Edits to a nanobody against a Psychrobacter RelE/ParE family toxin

The target was a type II toxin-antitoxin system RelE/ParE family toxin from an unclassified Psychrobacter.

Target sequence: MSFRLLISEQAEQDMIELAHWYESQQVGLGNRFIDELENTFKIIQNTPQIYVVVYRDVRRGLLRKFPVMVLYLIDNHTIQVIAIMHASRNPLRWQDRVDV

Starting nanobody, numbered sequentially along the chain: QVQLVESGGGLVQAGGSLRLSCAASGYTYSKLGMGWFRQAPGKEREGVAAMSSYSGRTLYADSVKGRFTISRDKGKNTVYLQMDSLKPEDTATYYCAAGLFSLDDDYYYQWGQGTQVTVSS

A model of the two together, with the target as the first chain:
């Protein structure tokens, strides 16, 4: 059974700013970051419960080659990506996206 | 080795329509966003329209809202700009770009050669 993956506006902006940052560090690095992010999205879509819950129902996936976490919720057959951030970021930087 | 090729430009009367096409090959950044930019002689290049590949969200410059529509072809790396109710001030070279979803050209890393759009009064 295939899960639909949706990215919130805030998480999409997270992705854009991270990719832009990596590209400014080295030509092509932003592109490689996006490739690894897409790989992580595919893992989550194939096995939504593969990563542990870290706050409420939010799960925390990690990219293989970048120090970046993907924070997501599962709601029926939909995966909602709510944040994409460096893995060491203070949890307060994203927890308010789910506290409403 | 991403190549972006614009087509569909030309001369059109004010109030007319044109549809621009942009075909992309080798599409790593086209998976995130595609955009249209334009530059008139003596002016800075400006963002016109952008579309996210992940969310389907769109952005438009205020000057074209309600008149221009960005879209993409399902299953192909082709993006379109439908340009309706054209005005002489829309005259410019139009560029397709691939990169990150934004109207800011600093977020785009691959660019086409441009296609001329001329709107006569």
């Amino acid at each position: 059974m295939s899960f639909r993956l949706l990215i919130s506006e805030q998480a999409e902006q997270d992705m854009i700013e991270l990719a832009h940052w990596y590209e400014s560090q080295q030509v092509g690095l932003g592109n490689r970051f996006i490739d690894e992010l897409e790989n992580t999205f595919k893992i989550i879509q194939n096995t939504p419960q593969i990563y542990v819950v870290v706050y409420r129902d939010v799960r925390r996936g990690l990219l293989r080659k970048f120090p970046v976490m993907v924070l997501y919720l599962i709601d029926n057959h939909t995966i909602q990506v709510i944040a994409i951030m460096h893995a060491s970021r203070n949890p307060l930087r994203w927890q308010d996206r789910v506290d409403v | 080795q991403v190549q972006l090729v614009e087509s569909g430009g030309g001369l059109v009367q004010a109030g007319g329509s044109l549809r621009l096409s942009c075909a992309a090959s080798g599409y790593t950044y086209s998976k995130l966003g595609m955009g249209w930019f334009r530059q008139a002689p003596g002016k800075e290049r400006e963002g016109v329209a952008a579309m996210s590949s992940y969310s389907g969200r769109t952005l438009y410059a205020d000057s074209v809202k309600g008149r221009f529509t960005i879209s993409r072809d399902k299953g192909k790396n082709t993006v379109y700009l439908q340009m309706d109710s054209l005005k002489p001030e829309d005259t410019a070279t139009y560029y397709c770009a691939a990169g990150l979803f934004s109207l800011d050209d600093d977020y785009y890393y691959q660019w086409g050669q441009g296609t001329q759009v001329t709107v006569s009064s």

All structures here were computed rather than measured, so every effect on binding is a prediction.

In round 1, introducing T28V/F101M/Y107D into the binder sharply lowered its predicted affinity. In CDR3, F101 had rested against target E12 and I16, while Y107 had covered target I16, E17 and H20 and hydrogen-bonded to E17. T28, in CDR1, had no lasting contact. The variant could not be placed reliably. Losing aromatic surface and bringing an aspartate near E17 were plausible, inseparable costs. The starting design stayed as the current lead.

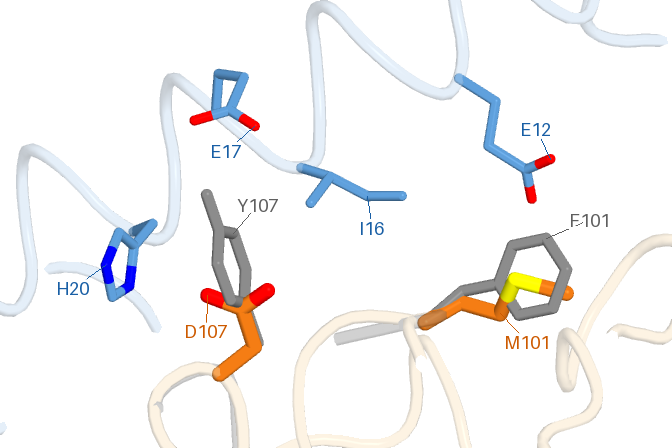
Y107D and F101M laid onto the earlier pose, with old side chains in gray, new ones in orange, and target E12, I16, E17 and H20 in blue. Throughout, dashed lines are the polar contacts of just the one model drawn; only those that persist from model to model count as bonds in the text.

For binding to the target, T28A/F101R in round 2 was predicted to be strongly detrimental, and it was dropped. No dependable binding position emerged. Arginine might have paired with target E12, but it was probably a poor cover for the hydrophobic target I16. T28 had changed again too, so the blame remained shared.

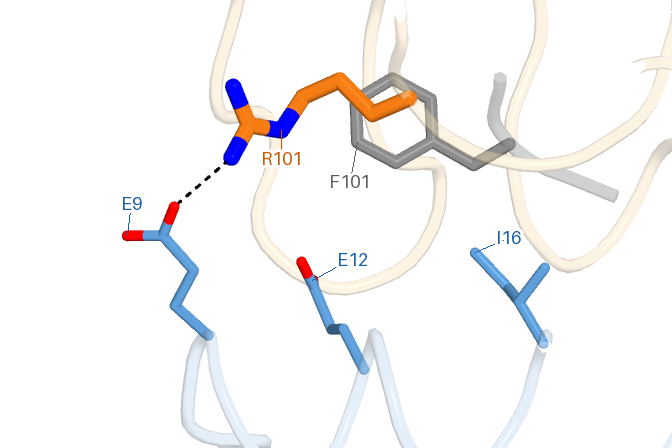
F101R beside target E9, E12 and I16.

One would expect the round 3 variant, T28V/Y54T/Y109L, to bind much more weakly than the current lead. Y54 in CDR2 had lain against target M15, E38 and F41, with a hydrogen bond to E38. Y109 in CDR3 had hydrogen-bonded to target H20 and leaned on E23. The variant's placement was uncertain, perhaps because threonine lacks tyrosine's reach and leucine lacks its hydroxyl. It was set aside.

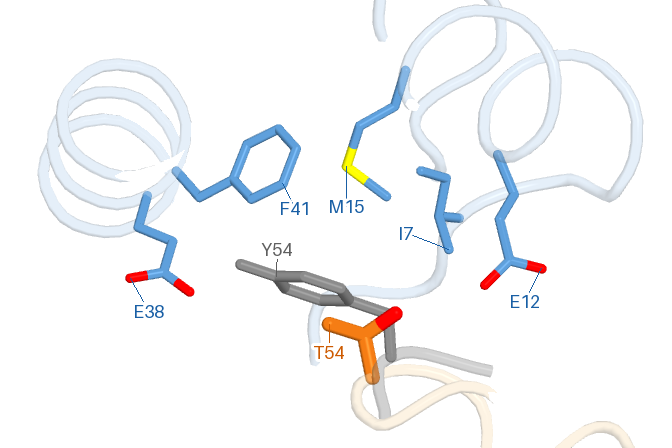
Y54T laid onto the earlier pose, with target I7, E12, M15, E38 and F41.

Given Y29L/R57Y in round 4, the model expected greatly diminished binding. Y29 in CDR1 had hydrogen-bonded to target E23 and the backbone of N31, and R57 in CDR2 had formed salt bridges with target E9 and E12. Leucine could not supply those hydrogen bonds, nor tyrosine the charge, which may explain why the variant found no convincing fit. The starting design was kept.

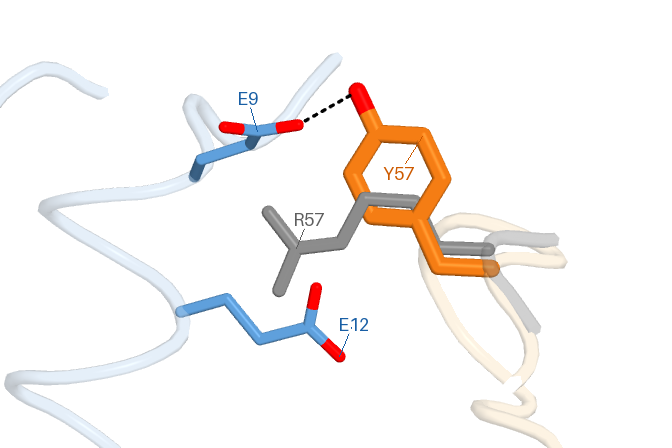
R57Y beside target E9 and E12.

Round 5, S53T/D106T/Y107H, was a predicted improvement and became the current lead. The binder shifted on the target. T53 in CDR2 now grazed target E12, and T106 in CDR3 grazed target E23, where D106 had brushed H20. H107 kept tyrosine's contact with H20 but gave up I16 and E17. Binder L32 gained target I16, and binder Y54 gained target I7 and a backbone hydrogen bond to E12. In exchange, Y29 no longer lay against target N31, and R57 left target E9. Removing an acid near this acidic surface may have helped, but the gain belonged to the edits together.

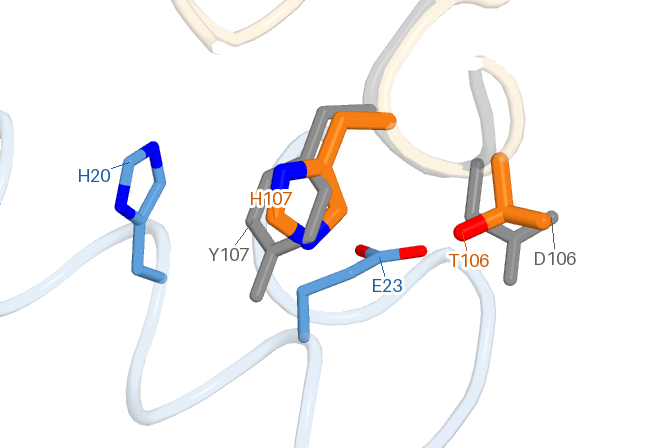
Y107H and D106T with target H20 and E23, the old binder laid onto the new pose.

In round 6, introducing Y29S raised the predicted affinity, and the edit was carried forward. By then Y29 only skimmed target D35. Serine made no lasting contact itself, but its binder neighbor S30 gained contact with target I34. Removing a bulky, underused ring probably let CDR1 settle closer to that helix.

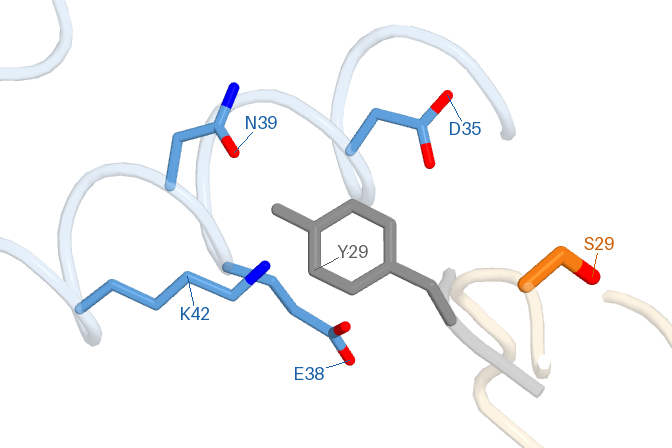
Y29S with target D35, E38, N39 and K42.

For binding, S30G/L100I in round 7 was computed to be highly detrimental, and it was discarded. S30 had sat against target I34 and D35 and hydrogen-bonded to D35 and E38, all of which glycine lost. L100 in CDR3 had touched target E23 and G30, with a backbone hydrogen bond to H20, whereas isoleucine lay against A19 and H20. The binder moved, breaking the hydrogen bonds from its Y54 to target E38 and its Y109 to target N31. Either the missing hydroxyl or isoleucine's branching near the backbone could have caused this.

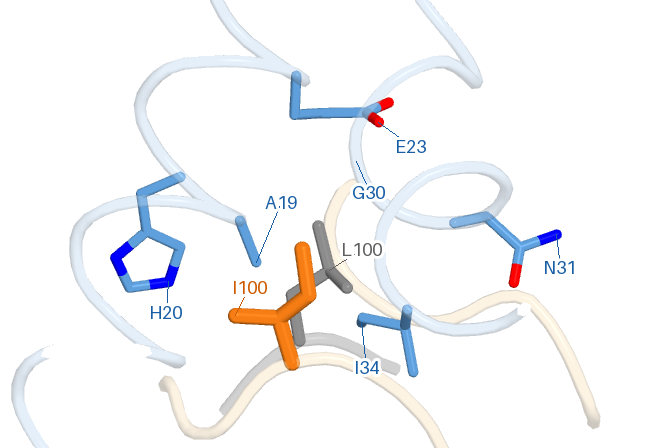
L100I among target A19, H20, E23, G30, N31 and I34.

One would expect the S52H variant of round 8 to bind far more weakly than the current lead. S52 in CDR2 had hydrogen-bonded to target E12, and with histidine there the complex could not be modeled with confidence. The ring was probably too large for a site that suited a short hydroxyl. Serine stayed.

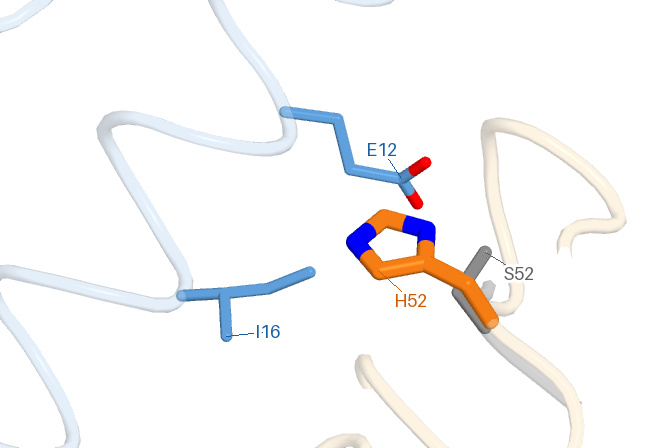
S52H laid onto the earlier pose, with target E12 and I16.

Given S52G in round 9, the model expected diminished binding, so serine stayed again. Glycine lost the hydrogen bond and only brushed target E12. The penalty was milder than with histidine, suggesting that the hydroxyl was useful and that crowding this site cost more than emptying it.

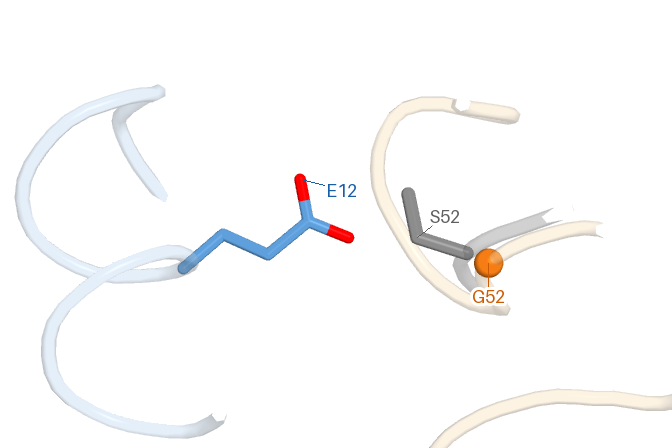
S52G beside target E12.

Round 10, Y54R/T106S/H107F, was a predicted regression from the current lead and was not adopted. R54 kept target I7 and formed a salt bridge with E38, but lost tyrosine's contacts with E12 and M15. S106 grazed target E23 as threonine had, F107 added E23 to its contact with H20, and binder S30 slipped off target I34. The salt bridge may have been poor payment for a ring that fitted a partly hydrophobic patch, though Y54R was not tested alone.

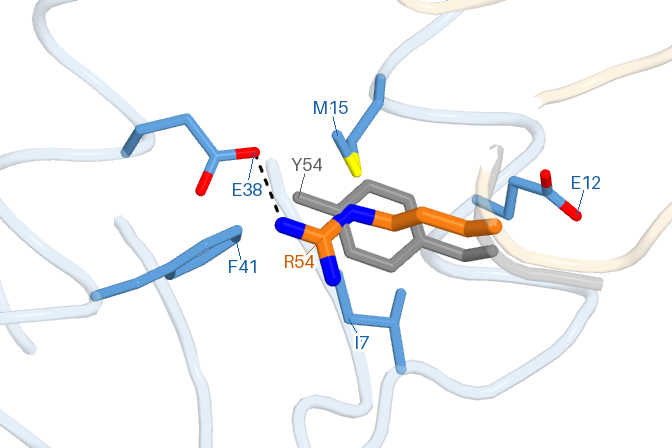
Y54R among target I7, E12, M15, E38 and F41.

In round 11, introducing S55R/D104E raised the predicted affinity, and this variant became the current lead. S55 in CDR2 had hydrogen-bonded to target E12 through both side chain and backbone. Arginine kept the backbone bond, stretched along target S8, E9 and E12, and hydrogen-bonded to the backbone of I7. Position 104 in CDR3 had no lasting contact with either acid in place. The wider contact at 55 was the likelier source of the gain, but the edits were not separated.

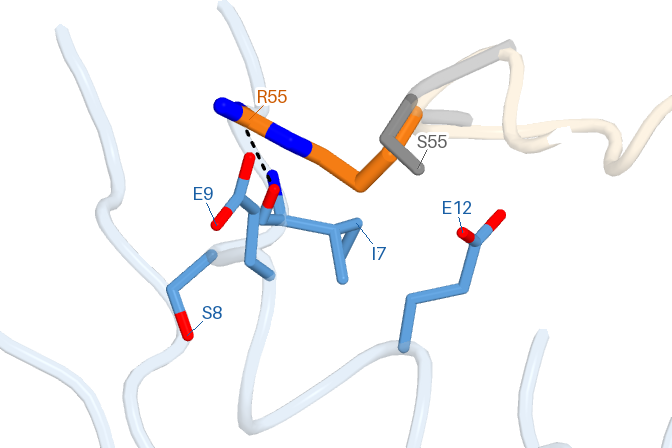
S55R along target I7, S8, E9 and E12.

For binding, G56L/L100F in round 12 was predicted to be strongly detrimental, and it was dropped. G56 in CDR2 had skimmed target E12, and leucine made no lasting contact. F100 spread over target A19, H20, E23, G30 and N31 but lost the backbone hydrogen bond to H20. Broader contact did not rescue the variant. The ring may have displaced CDR3, or CDR2 may have needed glycine's flexibility.

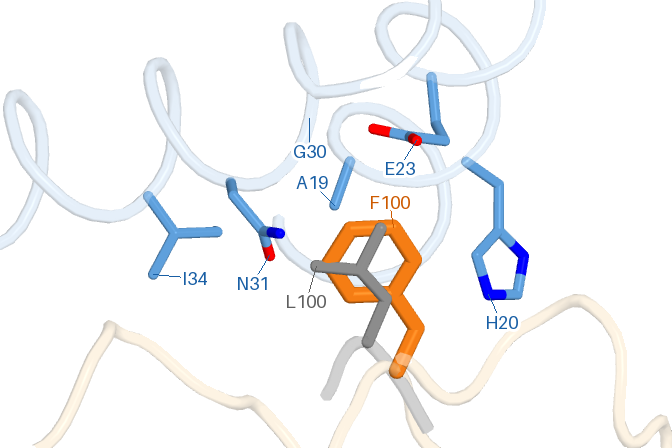
L100F among target A19, H20, E23, G30, N31 and I34.

One would expect the R55V variant of round 13 to bind about as tightly as the current lead, which was retained. Valine still lay against target E9 and E12 and kept the backbone hydrogen bond to E12. The contacts with target I7 and S8 disappeared, as did binder R57's hydrogen bond to target Q13. This suggested that covering E9 and E12 mattered more at 55 than arginine's charge or reach.

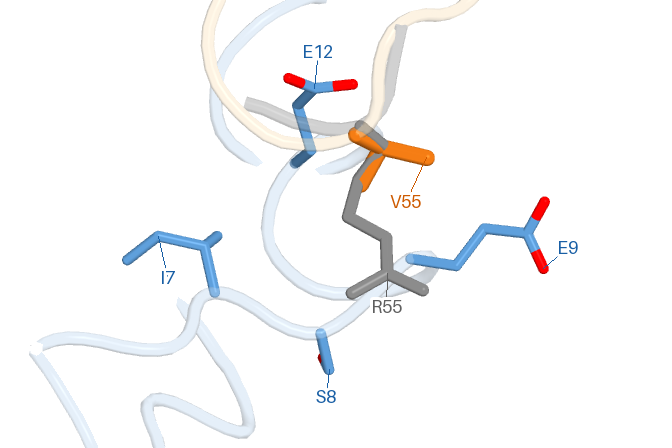
R55V with target I7, S8, E9 and E12.

Given S30P/L100H/H107L in round 14, the model expected much diminished binding, and the edits were discarded. Proline lost all of S30's contacts. H100 touched target A19, H20, G30 and N31 without the backbone hydrogen bond to H20, while L107 stayed against H20. Binder K31 gained target I34 and a salt bridge with D35, but binder Y54 lost its hydrogen bond to target E38. As in round 7, the lost hydrogen bonds were the likely cost.

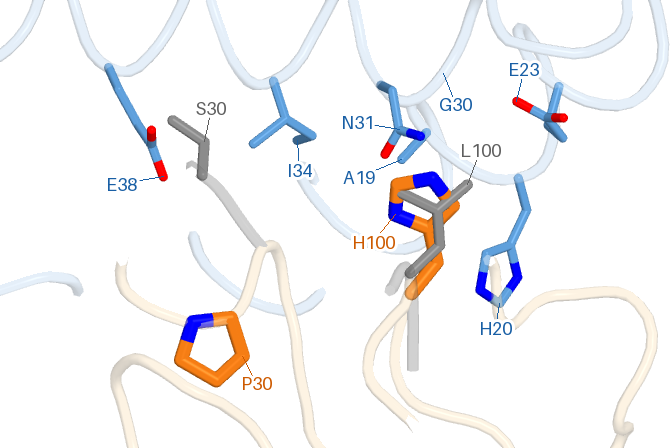
L100H and S30P with target A19, H20, E23, G30, N31, I34 and E38.

Round 15, T53S/R55Y/S102R, was a large predicted regression and was not kept. T53 had only grazed target E12, and S102 in CDR3 had only grazed target H20. The variant could not be positioned reliably. Since position 55 had tolerated valine, lost charge alone was an unlikely cause. Added bulk at 55 or 102 was possible, but the contacts did not settle it.

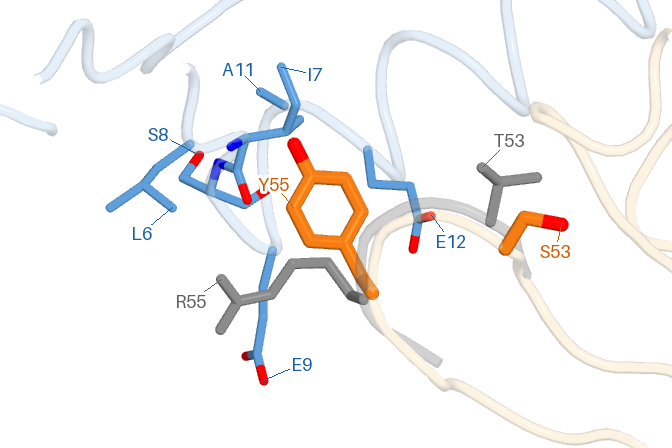
R55Y and T53S laid onto the earlier pose, with target L6, I7, S8, E9, A11 and E12.

In round 16, introducing K31Q/L100N sharply lowered the predicted affinity, leaving the current lead unchanged. K31 in CDR1 had lightly touched target I34 and E38. No trustworthy binding position was found for the variant. Polar asparagine may have been a poor substitute for leucine against target E23 and G30, and glutamine also removed a positive charge near E38.

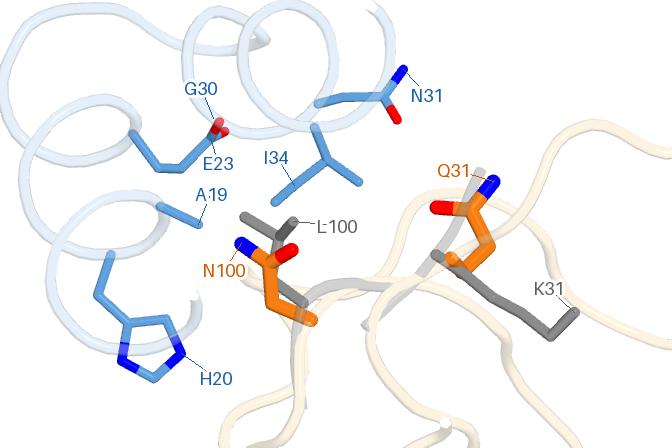
L100N and K31Q laid onto the earlier pose, with target A19, H20, E23, G30, N31 and I34.

The best design overall came from round 11 and carried Y29S/S53T/S55R/D104E/D106T/Y107H. It was predicted to bind far better than the start, with a confidently modeled interface.

Final sequence: QVQLVESGGGLVQAGGSLRLSCAASGYTSSKLGMGWFRQAPGKEREGVAAMSTYRGRTLYADSVKGRFTISRDKGKNTVYLQMDSLKPEDTATYYCAAGLFSLEDTHYYQWGQGTQVTVSS

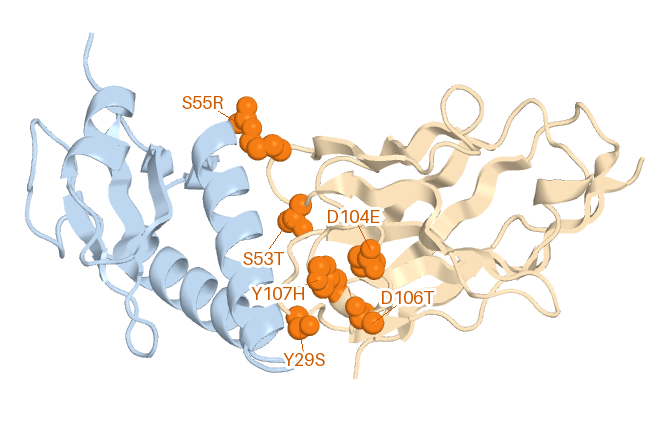
The whole final complex, with the target in pale blue, the binder in pale orange and side chains that differ from the start as orange spheres.

The predictions favored a binder that met this target's acidic helices with well-placed hydrogen bonds while covering their hydrophobic residues. Around target E12, they favored a small hydroxyl at binder position 52 and either arginine or valine at 55, with binder R57 reaching target Q13 in the best design. Tyrosine suited binder position 54, covering target I7, M15 and F41 while bonding to E38. In CDR1, they favored a small residue at 29, serine at 30 for target D35 and E38, and hydrophobic L32 against target M15, I16 and I34. In CDR3, L100 and F101 presented their backbones to target H20, with leucine against E23 and G30 and phenylalanine against I16. Binder H107 lay on H20, and binder Y109 bonded to target N31.

The clearest changes to avoid were a ring or a missing side chain at binder position 52. Every variant that replaced S30, Y54, L100 or F101 was also predicted to bind worse, although each carried other edits. Neither a new salt bridge nor a broader footprint was enough in variants that gave up the existing hydrogen bonds.